# Minibinder design against a putative pterin-4-alpha-carbinolamine dehydratase

The target is a putative bacterial pterin-4-alpha-carbinolamine dehydratase.

Target sequence: MKPTKLNLQEIDLRMLELNTATDQSWQLQGDKLTATYKFSDFPQAFAFMTAVAIHAEKINHHPDWSNAYNKVSFSLSTHEIGGISNLDFVLAEEIRKLAEVFSCN

Starting binder: MDEEIEEELKNLPPAYRAVLKVKKEGLLEMRYKGNSEAVRKVYENLKKLEESGSGDEEFRRIVRLAKEIAEAVLKEQ

A model of the two together, with the target as the first chain:
């Protein structure tokens, strides 16, 4: 899938779809889509990150992310278009779905 | 590591194999630091993910391999 740069109106609409009643972790921060998820312990965060890495390779779109013990933080953007793309939202939605498996925020 | 796991890894696209190799190294480090319980917990969480039915068939296959790698690391002497 080829990245398509989104304007603010498109981002706002996609943010409403991305954030659900039970998981409202995603924010627009500058030109980046950000979230932090907290897990029960490091092994759970590790398993989650393994799953995210598999999805990232599947769509060939990789997050800027960090891990501190049980916390995993994301900062998504598409550098080749200089902003937020459709692929950033595709990845974020998969991240949200994976986080739901472990019942975390 | 189980020869069946190794054979299946050879048939994966290189990018997936690289992901699993990095994760195997992390699991080995946990065990070498004497934290086999952490490896067991990773295995249990990957099993939970596999059983959830999340993702497509390709994704689930790779999650299963990650789980089996964690299991092999846990059972390694």
């Amino acid at each position: 899938m080829k990245p398509t740069k989104l304007n603010l109106q498109e981002i706002d609409l996609r943010m409403l779809e991305l954030n659900t009643a039970t998981d409202q972790s995603w924010q627009l921060q500058g030109d980046k889509l950000t979230a932090t998820y907290k897990f029960s312990d490091f092994p759970q965060a590790f398993a989650f990150m393994t799953a995210v890495a598999i999805h990232a390779e599947k769509i060939n779109h990789h997050p800027d992310w960090s891990n501190a013990y049980n916390k995993v933080s994301f900062s998504l953007s598409t550098h080749e278009i200089g902003g937020i793309s459709n692929l950033d939202f595709v990845l974020a939605e998969e991240i949200r779905k994976l986080a739901e498996v472990f019942s975390c925020n | 590591m189980d020869e069946e796991i190794e054979e299946e890894l050879k048939n994966l696209p290189p990018a997936y194999r690289a992901v699993l190799k990095v994760k195997k190294e992390g699991l080995l480090e946990m065990r070498y630091k004497g934290n086999s319980e952490a490896v067991r917990k990773v295995y249990e969480n990957l099993k939970k993910l596999e059983e959830s039915g999340s993702g497509d068939e390709e994704f689930r296959r790779i999650v299963r391999l990650a789980k089996e790698i964690a299991e092999a690391v846990l059972k390694e002497q």

Every structure and binding outcome here comes from computation rather than experiment.

## Round 1: L49N+S54A

Provided L49N+S54A is present, the binder's predicted hold on the target loosens sharply, and the parent (the best design so far) stays. In the parent's helix 3, L49 lies against target L98 and V101, while loop residue S54 only grazes them. The variant has no reliable pose, but polar asparagine is plausibly a poor partner for these hydrophobic side chains.

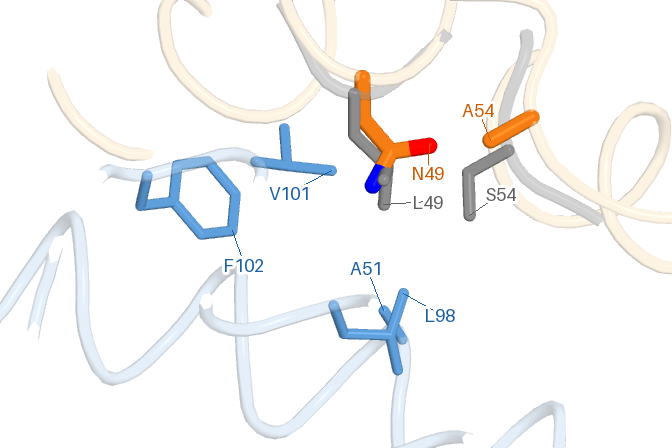
L49N+S54A overlaid on the parent's pose near target L98 and V101, with old side chains gray, new ones orange and target residues blue. Throughout, dashed lines are the polar contacts of just the one model drawn; the text goes by what most predictions agree on, which may be fewer bonds.

## Round 2: V19R+K23I+L46S+D56E

Carrying V19R+K23I+L46S+D56E, the modelled complex appears far less stable than the parent's, with no dependable arrangement. Binder V19 and L46 sit against the small target residues A53 and A47, respectively, so arginine may crowd one site while serine underfills the other. K23's packing on target F46 and T50 and D56's salt bridge to target K58 are also at stake.

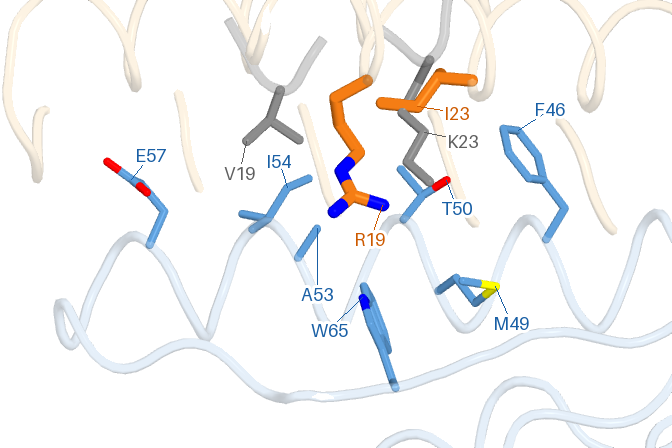
V19R and K23I near target F46, T50, A53 and E57.

## Round 3: L27Q+V42S

Per the model, L27Q+V42S probably lowers affinity greatly. Binder L27 in helix 2 and V42 in helix 3 both touch target F46, and V42 also meets target P43. The variant cannot be placed with confidence, perhaps because polar side chains cover these nonpolar rings poorly.

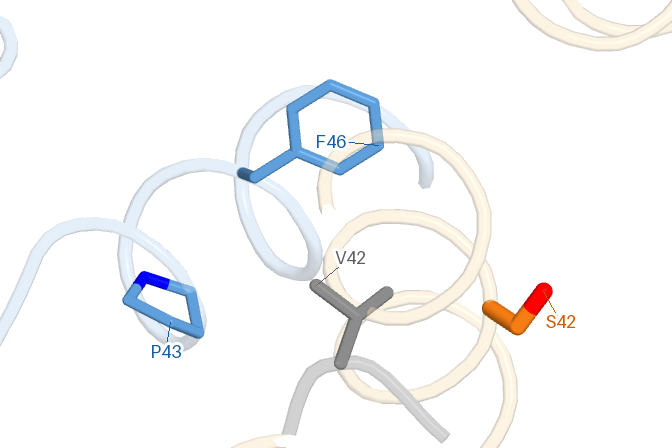
V42S overlaid on the parent's pose beside target P43 and F46.

## Round 4: Y16Q+V19A+K41Y+V63I

When introduced into this binder, Y16Q+V19A+K41Y+V63I severely impairs predicted binding and leaves the pose unresolved. Binder Y16 spans target I54, E57 and K58, and K41 forms a salt bridge with target D41. Losing the ring and the charge could both matter, as could shortening V19. Binder V63 only brushes target I54.

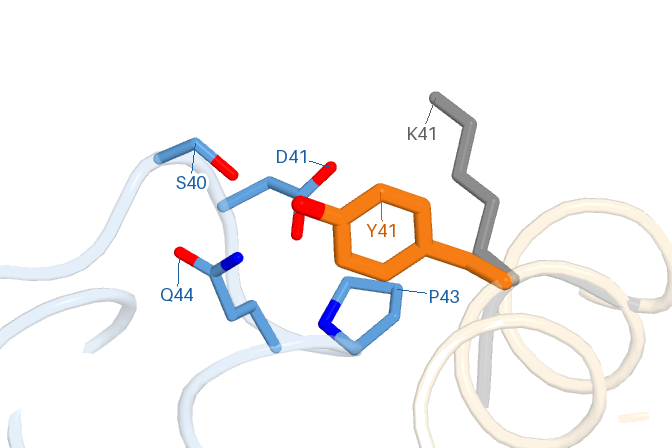
K41Y overlaid on the parent's pose near target D41 and P43.

## Round 5: Y16K+K48A+S52K+S54L

If the binder is given Y16K+K48A+S52K+S54L, it is expected to bind far worse. No credible pose emerges. Lysine at binder position 16 replaces a broad ring with a positive charge near target K58, and at 52 it puts a long, charged chain by target V101. Either may be unwelcome, whereas binder K48 and S54 have little contact to lose.

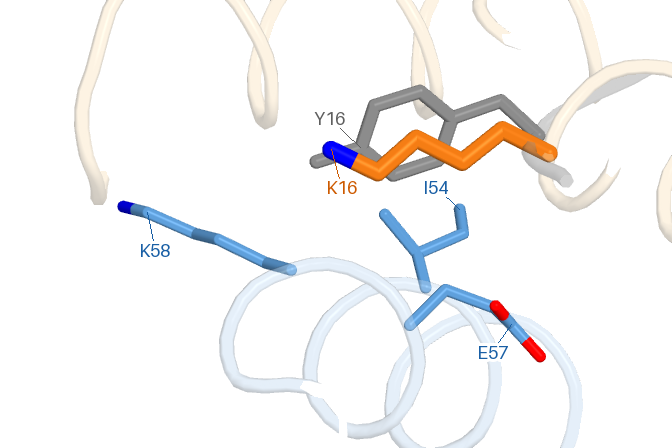
Y16K overlaid on the parent's pose beside target I54, E57 and K58.

## Round 6: K23V+V42I+N45A+S54L

With K23V+V42I+N45A+S54L present, the predicted grip holds about steady, so the parent stays. Binder L54 now packs against target K97 and L98, I42 retains valine's partners, and K48 gains a hydrogen bond to the backbone of target V101. However, A45 gives up the hydrogen bond to target Q44, and binder positions 23 and 27 lose target F46. Gains and losses may cancel.

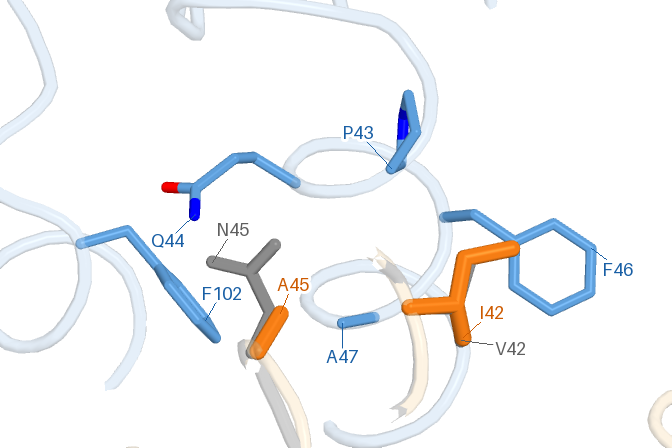
N45A and V42I near target P43, Q44, F46 and F102.

## Round 7: Y16L+L49Q+D56E+A66S

Carrying Y16L+L49Q+D56E+A66S, the complex appears much less stable in the model, and its geometry is uncertain. The binder again loses its ring at 16 and turns polar at 49, both plausible costs. D56E keeps its charge but lengthens the reach toward target K58, while A66S alters a residue that scarcely meets target T50.

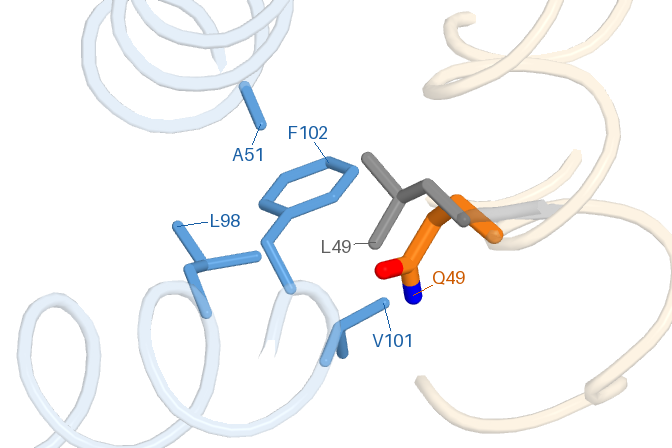
L49Q overlaid on the parent's pose near target L98 and V101.

## Round 8: A15L+L49I+D56N+I62L

Per the model, A15L+L49I+D56N+I62L probably cuts affinity steeply, leaving no trustworthy pose. D56N removes the charge paired with target K58, and A15L adds bulk beside target E57. The other changes keep their hydrophobicity but shift their branching, which could disturb packing on target L98, V101 and I54.

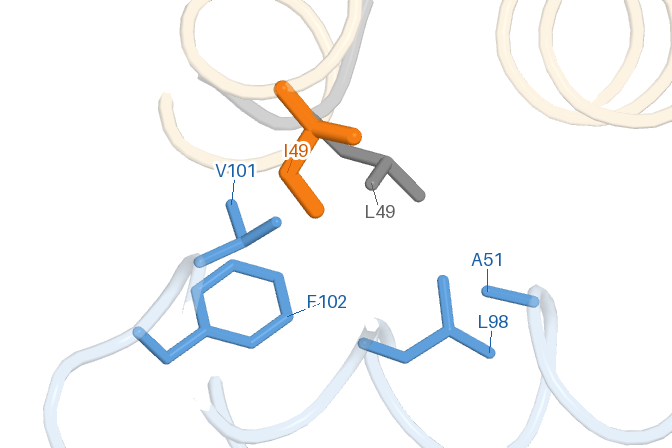
L49I overlaid on the parent's pose near target L98 and V101.

## Round 9: L27V+E58R

Introducing L27V+E58R badly impairs predicted binding, and the binder finds no convincing placement. Valine has less reach toward target F46 than leucine does. Binder E58, in helix 4, only skims target K58, but arginine there could repel that lysine.

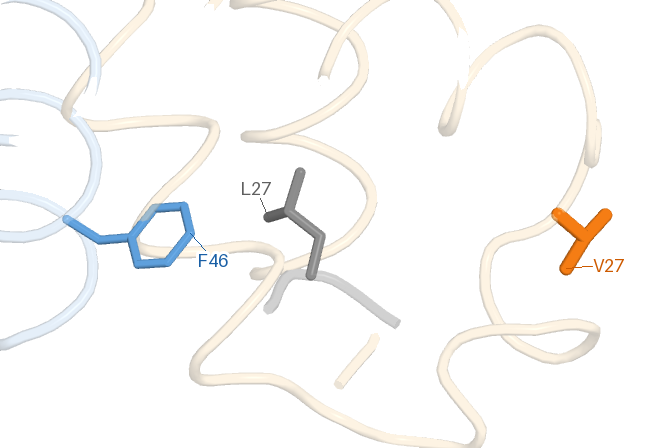
L27V overlaid on the parent's pose beside target F46.

## Round 10: K23V+S54L

Given K23V+S54L, the binder is predicted to bind better, and this variant becomes the parent. Binder V23 covers target F46 and T50 without lysine's charge. L54 packs against target K97 and L98, where serine made little contact, and binder L46 picks up target T50. Better nonpolar coverage is a likely reason, though neither change is tested alone. Comparison with round 6 suggests that V42I+N45A together offset the benefit.

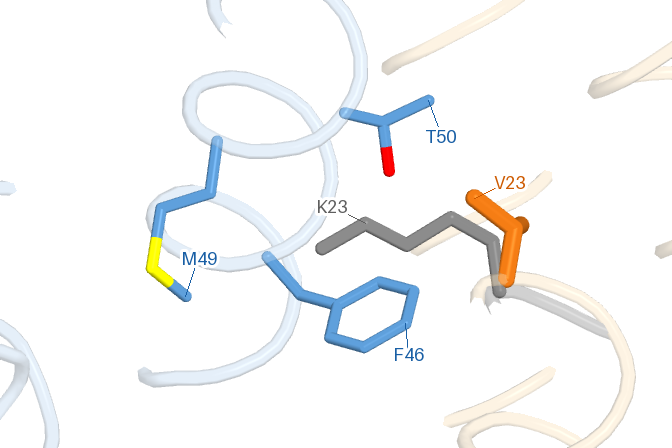
K23V beside target F46 and T50.

## Round 11: N45S+S52A

Provided N45S+S52A is present, the predicted hold loosens, and the parent stays. Binder S45 still touches target F102 but loses both packing and a hydrogen bond with target Q44. A52 keeps target V101, and binder L49 adds target A47 and F102. The shorter reach at 45 may be the cost.

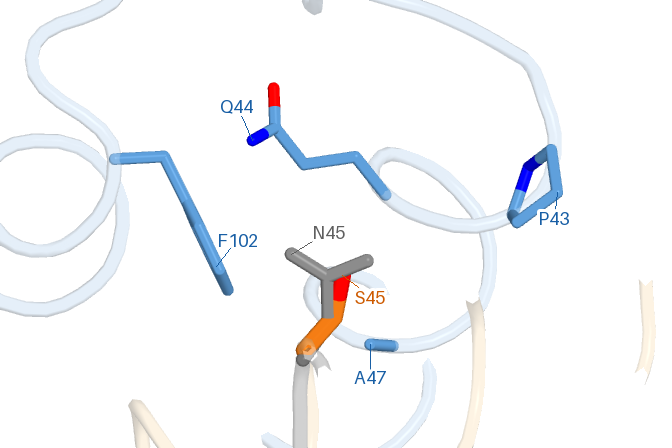
N45S near target Q44 and F102.

## Round 12: S36A+L46A+S52A+I62A

Carrying S36A+L46A+S52A+I62A, the modelled complex appears far less stable and has no well-defined pose. Binder L46 covers target A47 and T50, and I62 covers target I54, so alanines probably leave gaps. S52A trims a small residue beside target V101, and S36 has no lasting target contact.

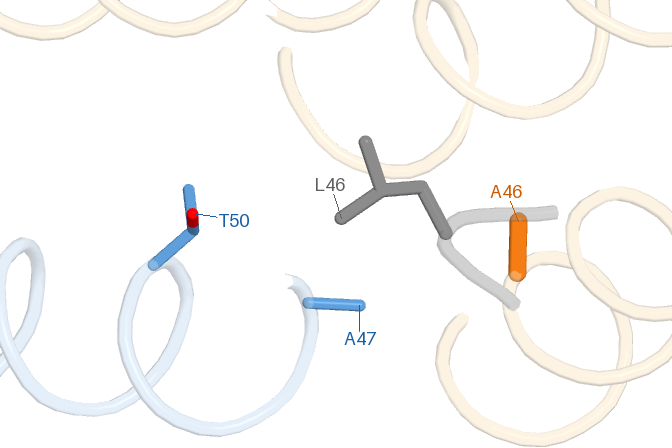
L46A near target A47 and T50.

## Round 13: V23T+L49F

Per the model, V23T+L49F probably reduces affinity by a wide margin. Yet binder F49 reaches target A47, F48, A51, L98, V101 and F102, and T23 hydrogen-bonds to target T50. Meanwhile, position 23 loses target F46, binder N45 loses its hydrogen bond to target Q44, and S52 leaves target V101. The larger ring may displace its neighbours, so a broader footprint need not mean a better fit.

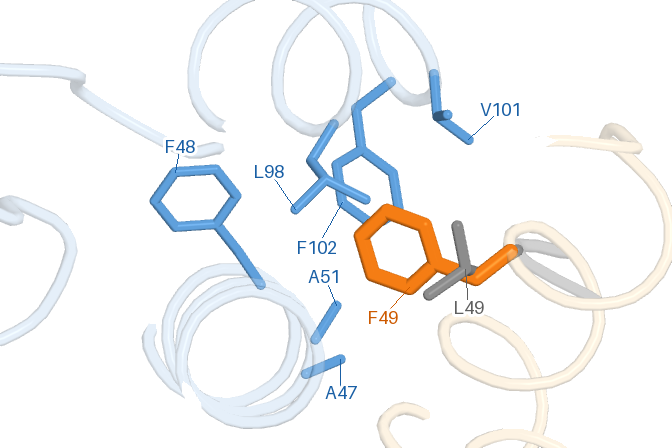
L49F among target A47, F48, A51, L98, V101 and F102.

## Round 14: A15K+Y16N+M30S+N45V

When introduced, A15K+Y16N+M30S+N45V greatly weakens predicted binding, with no pose to rely on. Small polar residues replace binder Y16 and M30, probably uncovering target I54 and the F42/F46 pair. Valine at 45 cannot make asparagine's hydrogen bond to target Q44, and any attraction between binder K15 and target E57 fails to compensate.

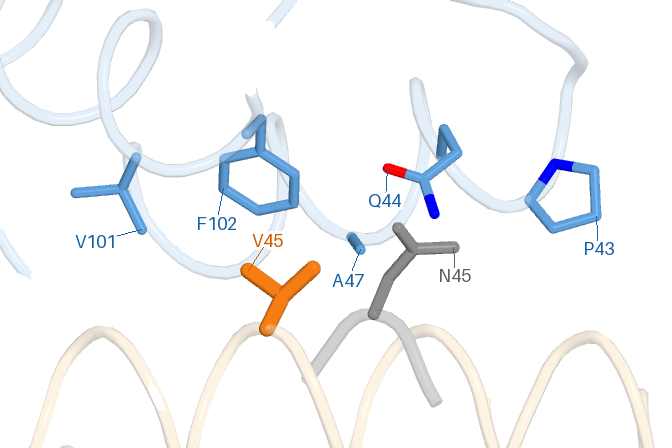
N45V near target Q44 and F102.

## Round 15: V23A+K41I+L46Y+F59Y

If the binder is given V23A+K41I+L46Y+F59Y, it is expected to bind about as well as the parent, which stays. Binder Y46 hydrogen-bonds to target T50, and Y59 and K48 bond to the backbones of target A51 and V101, respectively. Conversely, I41 forfeits the salt bridge to target D41, and A23 hardly reaches target F46 and T50. The new bonds may simply balance these losses.

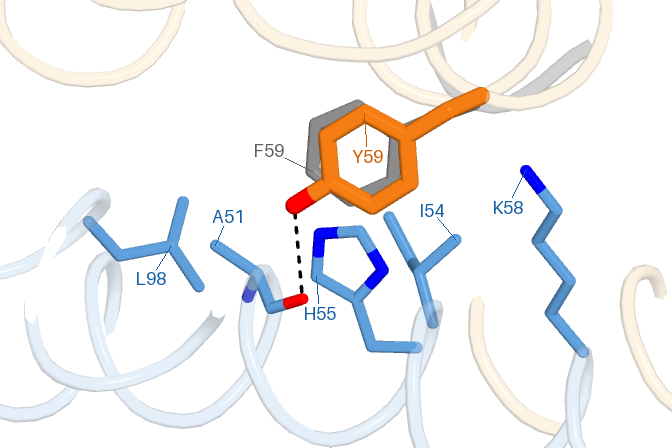
F59Y near target A51, I54 and H55.

## Round 16: Y16L+L20A+M30F+F59E

With Y16L+L20A+M30F+F59E present, the predicted hold slackens greatly. Binder L16 keeps only target E57, losing I54 and K58, while F30 keeps target F42 but loses F46. E59 gives up target A51 and L98 but meets K58 and hydrogen-bonds to H55. Binder position 20 has no steady target contact either way. Thinner packing along helix 2 is a plausible cause.

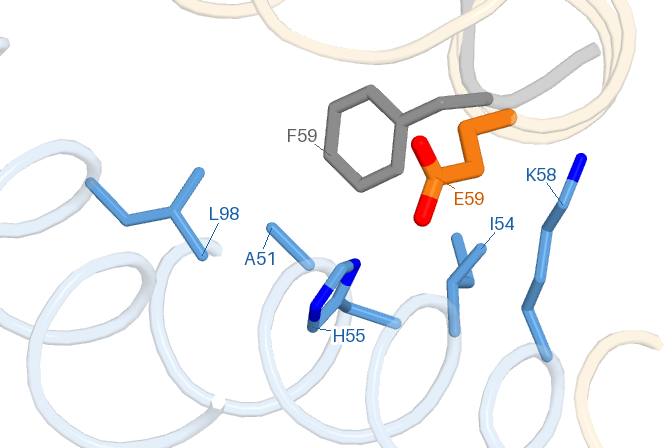
F59E near target I54, H55 and K58.

## Round 17: V23I+V42H+L49N+L54F

Carrying V23I+V42H+L49N+L54F, the complex is computed to be far less stable, and its arrangement is unclear. Histidine brings bulk and polarity to target P43 and F46, and asparagine again faces target V101. Both look like poor matches, although the larger residues at binder positions 23 and 54 could contribute.

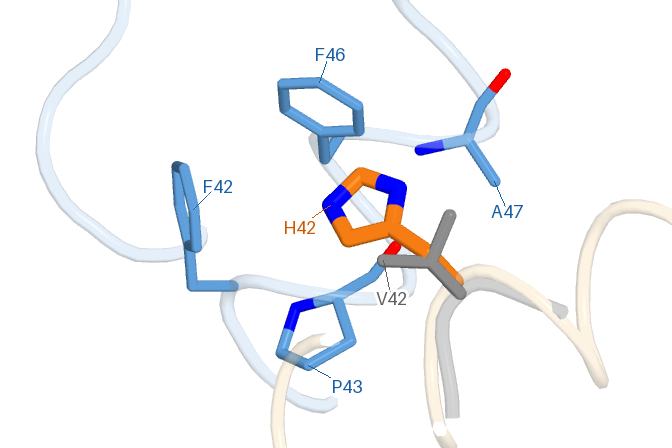
V42H overlaid on the parent's pose near target P43 and F46.

## Round 18: A15G+L46M+F59E+I62V

Per the model, A15G+L46M+F59E+I62V probably boosts affinity, and this variant becomes the parent. Binder E59 packs against target I54, H55 and K58 and hydrogen-bonds to H55; an acid plausibly suits this polar, basic edge. M46 and V62 keep their predecessors' partners, and binder L49 gains target A47 and A51. G15 barely meets target E57, and binder Y16, V19 and L27 lose some packing. No change earns the credit alone, but F59E also appears in round 16, suggesting that its companions caused that decline.

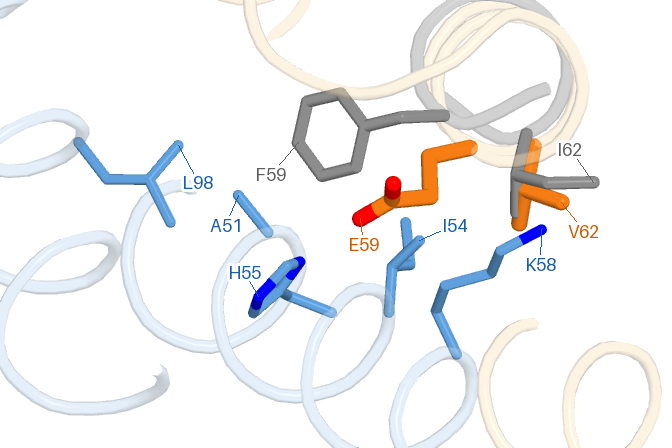
F59E and I62V near target I54, H55 and K58.

## Round 19: V23Q+E58Y

Introducing V23Q+E58Y impairs predicted binding, so the parent stays. Binder Q23 reaches target F46 as well as T50, but Y58 loses the salt bridge that E58 makes with target K58 in this parent. Binder E59 takes over that pairing while losing its packing on target H55, and M46 and K48 lose target T50 and F102, respectively. These losses may outweigh the gains.

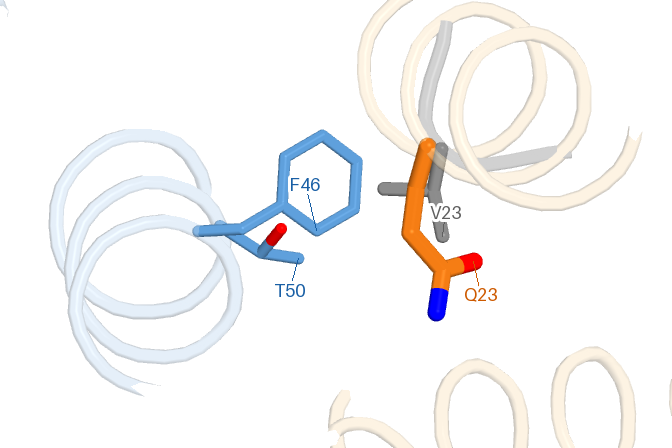
V23Q beside target F46 and T50.

## The final design

The best design comes from round 18 and carries A15G+K23V+L46M+S54L+F59E+I62V. It is predicted to bind far better than the starting binder, with a confidently modelled interface.

Final binder: MDEEIEEELKNLPPGYRAVLKVVKEGLLEMRYKGNSEAVRKVYENMKKLEESGLGDEEERRVVRLAKEIAEAVLKEQ

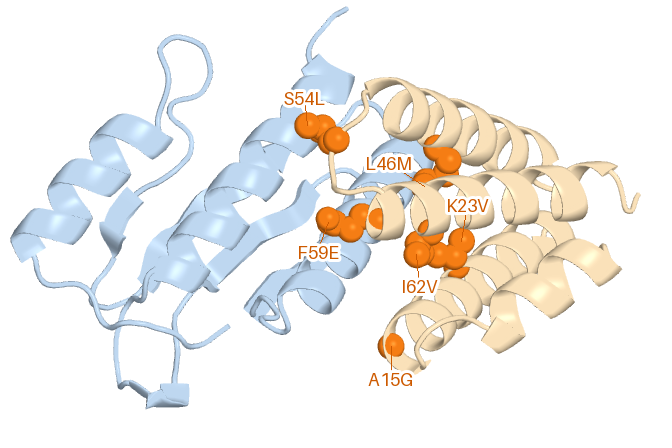
The final complex, with the target pale blue, the binder pale orange and the changed side chains as orange spheres.

## What this target wants

The predictions favor a closely fitted hydrophobic centre, though every change is tested in company and single-position preferences remain inferences. Binder L49 lies against target A47, A51, V101 and F102, and every variant replacing it, whether polar, rebranched or aromatic, fares much worse. The same holds for variants replacing binder Y16, whose ring covers target I54 and E57.

Around these, the model favors M30 and V42 on target F46, valine at 23 and methionine at 46 on target T50, leucine at 54 on target K97 and L98, and valine at 62 on target I54.

At the edges, it favors complementary polar groups: binder K41 by target D41, N45 by target Q44, and the acids D56, E58 and E59 around target K58 and H55.

The predictions argue against polar residues at binder positions 42 and 49, very small ones at 46, and positive charge near target K58. They also give no reason to add bulk merely to touch more of the target.